Q: The target is a putative pterin-4-alpha-carbinolamine dehydratase from Planctomycetota, with this sequence: MSQPTGLAAKRCTPCSGTAQSLPADDVHRLLREVPDWSLTPGGDRIRRAWHARDFATALAFFNRIGGIADEEDHHPDLHLTDYRCVVVELWTHAVGGLTENDFILAAKIDSLPLELAK

The binder is a nanobody, numbered sequentially along its chain, and starts as: QLQLVESGGGLVQPGGSLRLSCAASGFTISNYRTAWVRQPHGKGLEYIATINDKNGVIWYSDSVKGRFTISRDNAKNTLYLQMNSLKPEDTAMYYCARLNRTEYSLEIDYKGQGTQVTVSS

The predicted pose of the binder on its target:
């Protein structure tokens, strides 16, 4: 609906063999741009949870995330429990931590429609 | 001969401050994710602050965010916890912990014997 701005307008870039995780100050700055996402204990991942309306809604959401992830060649961990409790977790395996790609994908995921439980 | 030795605990009034230290030996502290965890009497362990092995990214639990500060002195191989604005619910045994190297786990490899913090009026 709205045009993407900021992080959501960016493209993920491939991690090279010299890629490094983001400096701590950059992680905390980028978290402010995706305020519904939280740093996990240990400091290596970000995550967001949703309570979807139903099972079908949660699966459709995962398919939309999959489309973005394949387009950006950067893929989150997707968790579905209790038939409609959705958790998405982002990190970059190549660095064992966080890169800007994780925050770009978080922002693009935040733009996806999802009907929530009443 | 791995050791983690916590110190700096004690009795303090609400609103007071304490600084905990954790001296590590037998390994290089900056090569591991490390944590402060606490255990209130009769309860389970709670992770309260971590600092990672990458670029020192710090995480705090909501219960201590804004009041506690984790830091690391790599030259002294020591982890610190500055505890401000202490509350009675902060009363616990505080442990320094080295976390397992796996990317998916908060599993503790080594934990010290702890230092008691008691916040009481």
């Amino acid at each position: 609906m709205s045009q993407p701005t900021g992080l959501a307008a960016k493209r993920c870039t491939p991690c090279s063999g010299t890629a490094q995780s983001l400096p701590a100050d950059d992680v905390h700055r980028l978290l402010r741009e995706v305020p519904d996402w939280s740093l996990t204990p240990g400091g290596d991942r970000i995550r967001r949870a949703w309570h979807a309306r139903d099972f079908a809604t949660a699966l459709a959401f995962f398919n939309r995330i999959g489309g973005i992830a394949d387009e950006e060649d950067h893929h989150p961990d997707l968790h579905l429990t209790d038939y409609r409790c959705v958790v998405v977790e982002l990190w970059t395996h190549a660095v064992g931590g966080l890169t800007e790609n994780d925050f770009i994908l978080a922002a693009k995921i935040d733009s996806l429609p999802l009907e929530l439980a009443k | 001969q791995l050791q983690l030795v916590e110190s700096g605990g004690g009795l303090v009034q609400p609103g007071g401050s304490l600084r905990l230290s954790c001296a590590a030996s037998g390994f290089t502290i900056s090569n591991y994710r490390t944590a402060w965890v606490r255990q209130p009497h009769g309860k389970g362990l709670e992770y309260i602050a971590t600092i990672n092995d990458k670029n020192g990214v710090i995480w705090y639990s909501d219960s201590v965010k804004g009041r506690f500060t984790i830091s690391r002195d790599n030259a002294k191989n020591t982890l610190y916890l500055q505890m401000n604005s202490l509350k009675p619910e902060d009363t616990a045994m505080y442990y320094c912990a080295r976390l397992n190297r796996t990317e998916y786990s908060l599993e503790i490899d080594y934990k010290g014997q702890g230092t008691q913090v008691t916040v009481s009026s």

Where is the site?

A: It centers on the target loop from Leu39 to Arg45, flanked by the stretch from Ser21 to His28 and by Trp91 and His93. All structures and binding effects here are computed, and none is measured.

Q: The first step pairs V57A in the binder's CDR2 with L106V in CDR3. What happens?

A: The pair is predicted to be very damaging. Val57 sits among target Ala24, Val27, Leu39 and Gly43, while Leu106 rests on target Pro41. Shrinking both may loosen the hydrophobic fit, but the variant cannot be placed reliably.

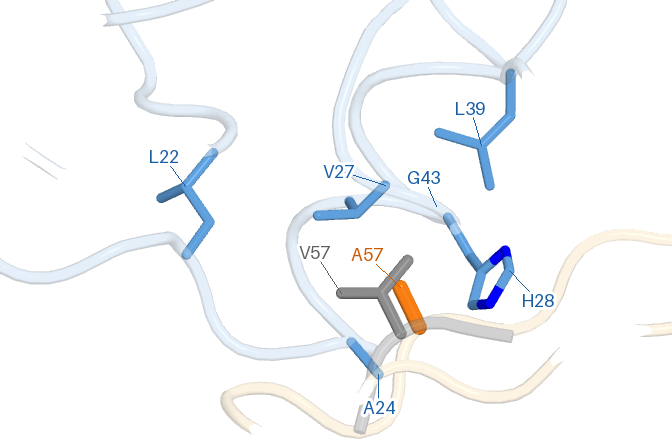
V57A, old side chain gray and new orange, with target residues including Ala24, Val27 and Leu39 in blue. The close-ups each come from a single predicted structure, whose polar contacts are dashed; the text follows the consensus of the predictions, so the two can differ.

Q: What about E103D with L106Y, both in CDR3?

A: Predicted affinity is far lower. Glu103 lies against target Trp91 and Leu106 against target Pro41. A shorter acid might lose reach and a ring might crowd the proline, though the new contacts are uncertain.

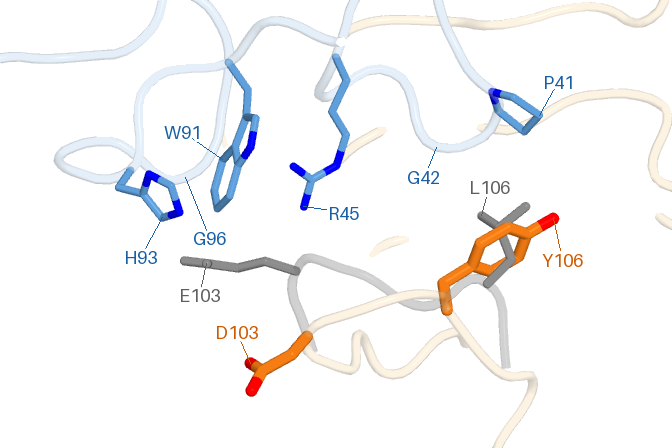
E103D and L106Y, overlaid on the parent pose, with target Pro41 and Trp91.

Q: And V57I with nearby W59Y?

A: This ranks far lower. Both changes look conservative, but isoleucine adds bulk beside target Val27, and tyrosine offers less surface than the tryptophan covering target Leu39, Thr40 and Pro41. No dependable arrangement emerges.

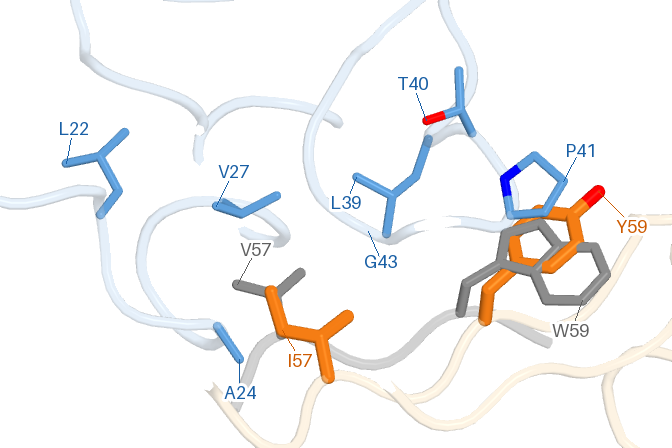
V57I and W59Y with target Val27, Leu39 and Pro41.

Q: What does G56L do in CDR2?

A: It is expected to hurt badly. Gly56 only grazes target Ala24. Leucine may be too large for this turn, although its placement is unresolved.

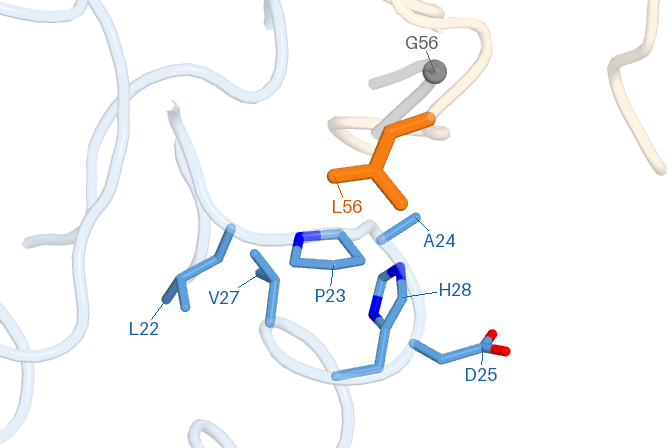
G56L, overlaid on the parent pose, with target Pro23 and Ala24.

Q: How does L106W fare?

A: The calculation strongly disfavors it. Leucine's contact with target Pro41 gives way to an uncertain complex, as it does alongside other mutations with valine or tyrosine here. Shape seems to matter beyond hydrophobicity.

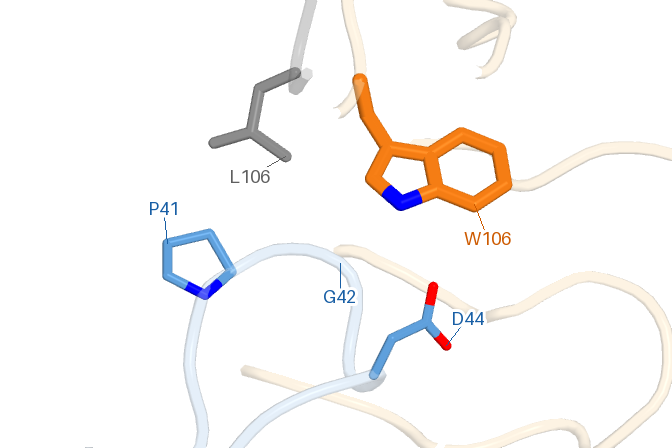
L106W, overlaid on the parent pose, with target Pro41, Gly42 and Asp44.

Q: And N55M with W59S?

A: Predicted affinity falls sharply. Asn55 hydrogen-bonds to the backbone of target Ser21 and Leu22, which methionine cannot mimic, and serine removes the ring covering target Leu39 to Pro41. Either loss could explain why the variant has no clear docking position.

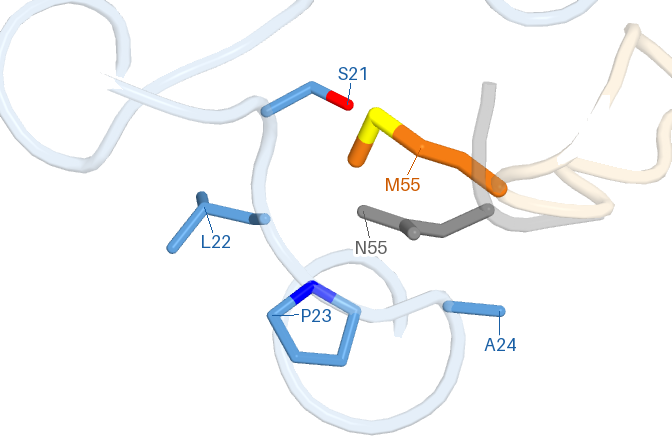
N55M, overlaid on the parent pose, with target Ser21, Leu22 and Pro23.

Q: What about G56A with Y104F?

A: They are predicted to be tolerated, ranking about level, so the starting design remains the parent sequence. Ala56 still brushes target Ala24. Phe104 keeps tyrosine's contact with target Trp91 but loses the contact with Arg45 and the hydrogen bond to His93, suggesting those are dispensable.

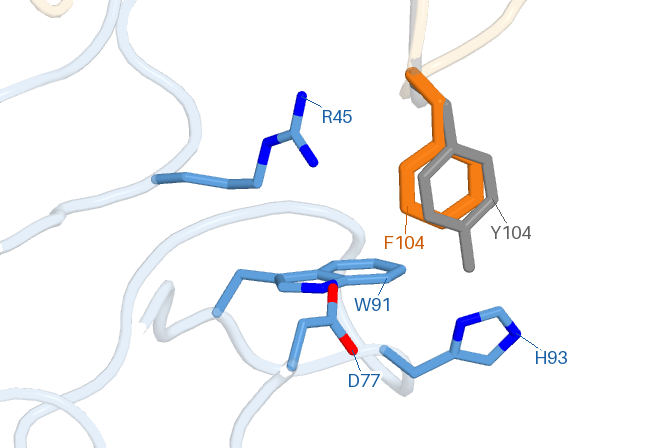
Y104F with target Arg45, Trp91 and His93.

Q: What does E107S do in CDR3?

A: It is predicted to be advantageous and enters the parent sequence. Neither residue contacts the target steadily, so the effect looks indirect. Binder Arg101 gains a salt bridge to target Asp44, Arg33 settles against that aspartate, and Trp59 hydrogen-bonds to the target's Leu39 backbone. Binder Asp53 no longer sits near Asp44's like charge, while Asn52 loses its bond to Asp44 and Lys54 leaves target Gly96. Removing the glutamate may free Arg101 to pair across the interface.

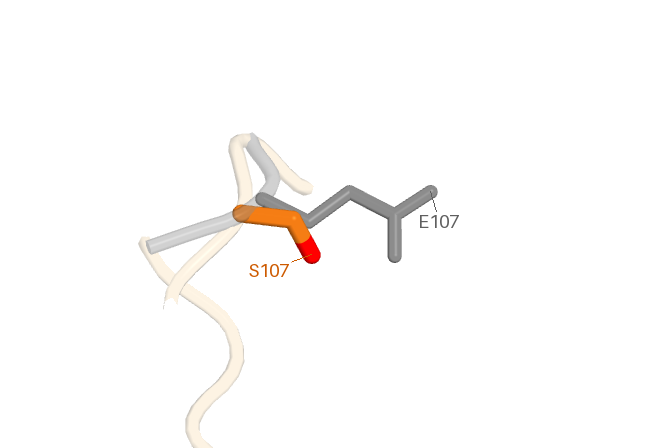
E107S, with no target residue near enough to draw.

Q: On that background, what about W59I with R101D?

A: The variant ranks far lower, and its geometry is unreliable. Isoleucine lacks the ring and hydrogen-bond donor that Trp59 offers target Leu39. Aspartate at 101 would turn attraction to target Asp44 into repulsion. Either could be responsible.

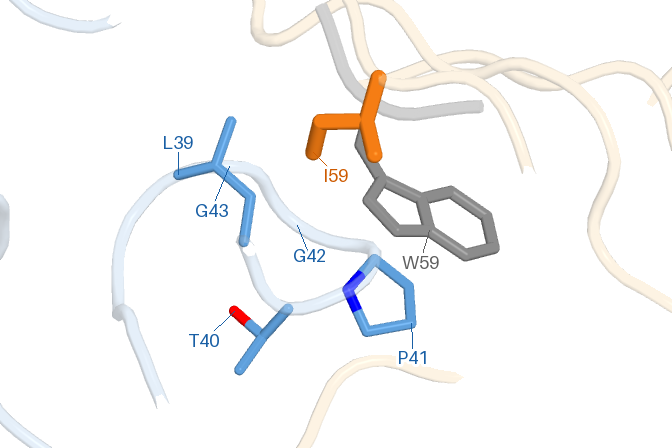
W59I with target Leu39, Thr40 and Pro41.

Q: And W59E with E103N?

A: Together they are expected to hurt greatly. A charge replaces the ring on target Leu39 and Pro41, and asparagine may fall short of target Trp91 and His93, which Glu103 reaches. The new contacts cannot be assigned.

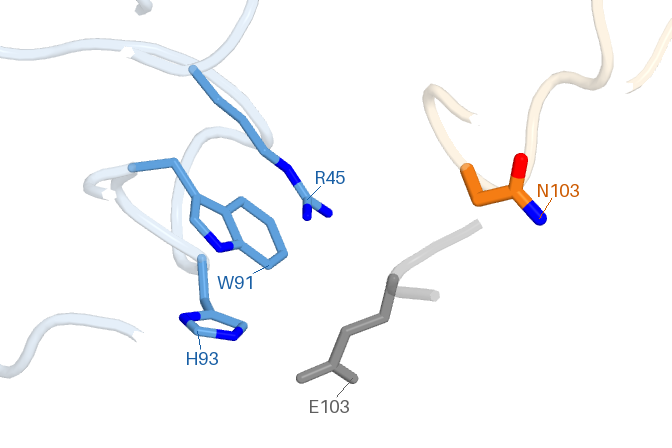
E103N, overlaid on the parent pose, with target Arg45, Trp91 and His93.

Q: How do S107D and D109E fare in CDR3?

A: Predicted affinity is lower. Neither position holds the target before or after, but binder Arg101 loses its salt bridge and Asp53 again approaches target Asp44. Restoring negative charge at 107 may undo the earlier rearrangement, though this step does not isolate it.

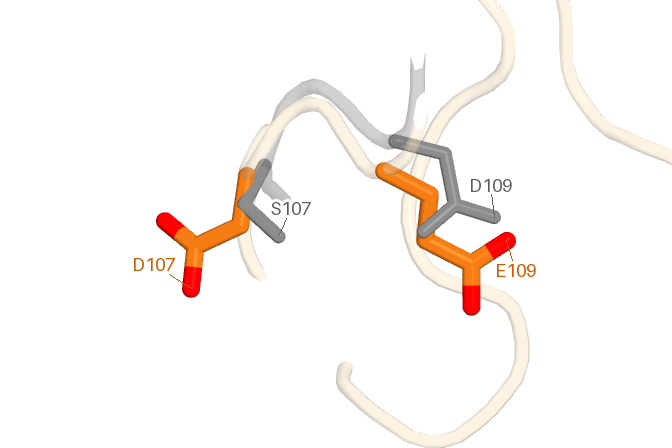
S107D and D109E, with no target residue near enough to draw.

Q: What about D53H in CDR2?

A: It is strongly disfavored by the calculation. Neither side chain makes a lasting target contact. Binder Arg101 loses its bridge to target Asp44, while Asn52, Lys54 and Tyr104 gain contacts. These shifts do not explain so large a drop.

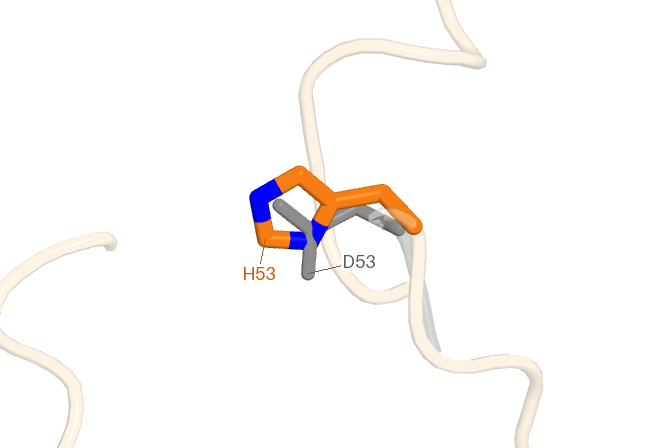
D53H, with no target residue near enough to draw.

Q: And T102I in CDR3?

A: It ranks lower. Threonine skims target Arg45, whereas isoleucine has no consistent partner. Neighboring Arg101 loses its bridge to target Asp44, so the bulkier residue may shift the loop.

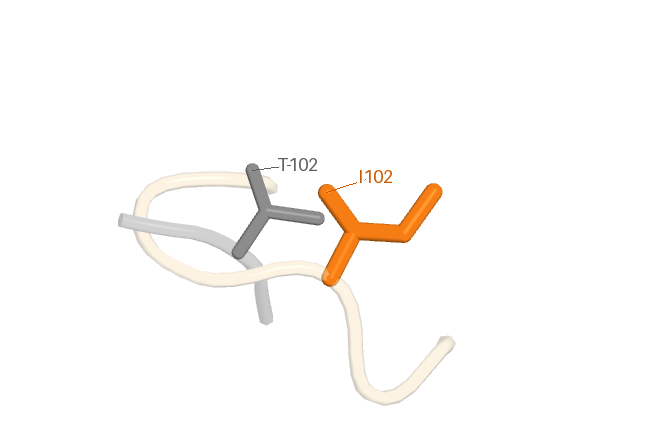
T102I, with no target residue near enough to draw.

Q: What does V57F do?

A: It is predicted to be severely damaging, with no trustworthy placement. Valine's niche among target Ala24, Val27 and Leu39 probably cannot hold a ring. The earlier pairs containing alanine or isoleucine are also consistent with a snug fit.

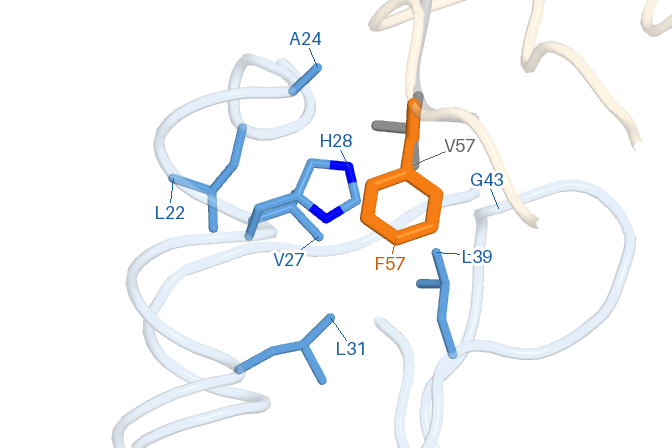
V57F, overlaid on the parent pose, with target Ala24, Val27 and Leu39.

Q: And T50Q, at the start of CDR2?

A: Predicted affinity is much lower. Thr50 nestles against target Pro41 and Gly42 and hydrogen-bonds to the latter's backbone. Glutamine is also polar but may be too long for this close approach, and its position is undetermined.

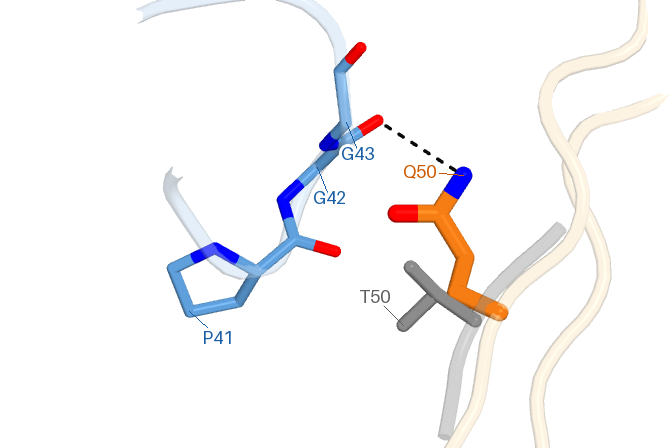
T50Q with target Pro41, Gly42 and Gly43.

Q: What about R33I in CDR1 with S107T?

A: The pair is expected to help, and both join the parent sequence. Ile33 keeps arginine's contact with target Gly42 but gives up the hydrogen bond there and the salt bridge to Asp44. Position 107 still has no stable partner. Binder Arg101 may suffice for Asp44, but the contacts do not explain the gain, and neither mutation can be credited alone.

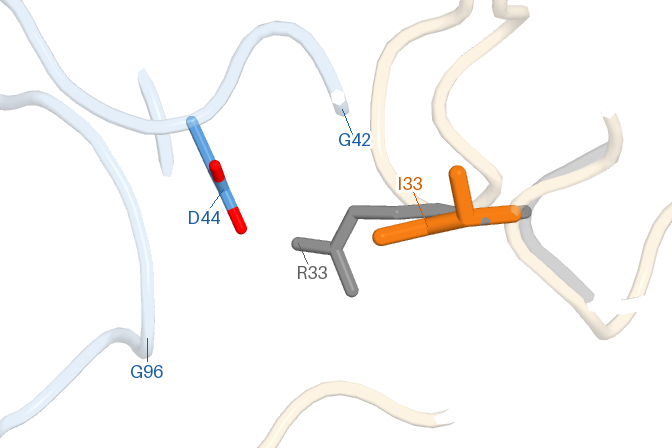
R33I with target Gly42, Asp44 and Gly96.

Q: And R101K with E103D?

A: The calculation disfavors them, so the parent sequence stays. Lys101 touches target Asp44 without arginine's salt bridge and remains near positive Arg45. Asp103 merely grazes Arg45, losing glutamate's hydrogen bonds to target Arg45 and His93 and its contact with Trp91. Binder Ile33 and Thr50 also leave target Gly42. Since both charges are preserved, reach and geometry seem to matter.

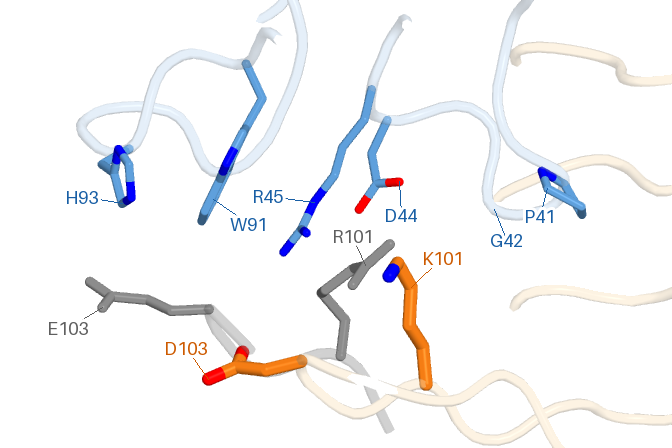
R101K and E103D with target Asp44, Arg45, Trp91 and His93.

Q: Which design ranks highest overall?

A: The one carrying R33I and E107T relative to the start. It ranks far higher than the starting design, with moderate confidence in its predicted interface: QLQLVESGGGLVQPGGSLRLSCAASGFTISNYITAWVRQPHGKGLEYIATINDKNGVIWYSDSVKGRFTISRDNAKNTLYLQMNSLKPEDTAMYYCARLNRTEYSLTIDYKGQGTQVTVSS

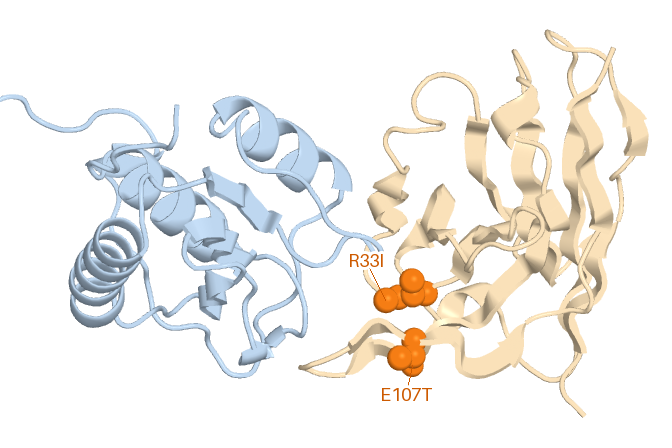
The final complex, target pale blue and binder pale orange, with the changed side chains Ile33 and Thr107 as orange spheres.

Q: What does this target want from a binder?

A: The predictions favor a close fit around the target's Leu39 to Gly43 loop: compact Val57, broad aromatic Trp59, aliphatic Leu106 and short, polar Thr50. Binder Asn52 and Asn55 add hydrogen bonds to the target backbone. In CDR3, they favor long charged side chains, with Arg101 reaching target Asp44 and Glu103 reaching target Trp91 and His93. A small neutral residue suits position 107, and isoleucine at 33 is favored in combination with Thr107.

They argue against extra bulk at 50, 57, 102 and 106, leucine at 56, histidine at 53 and an acid at 107. The cases for keeping Asn55, Trp59, Arg101 and Glu103 are less certain, because each is mutated only alongside another residue.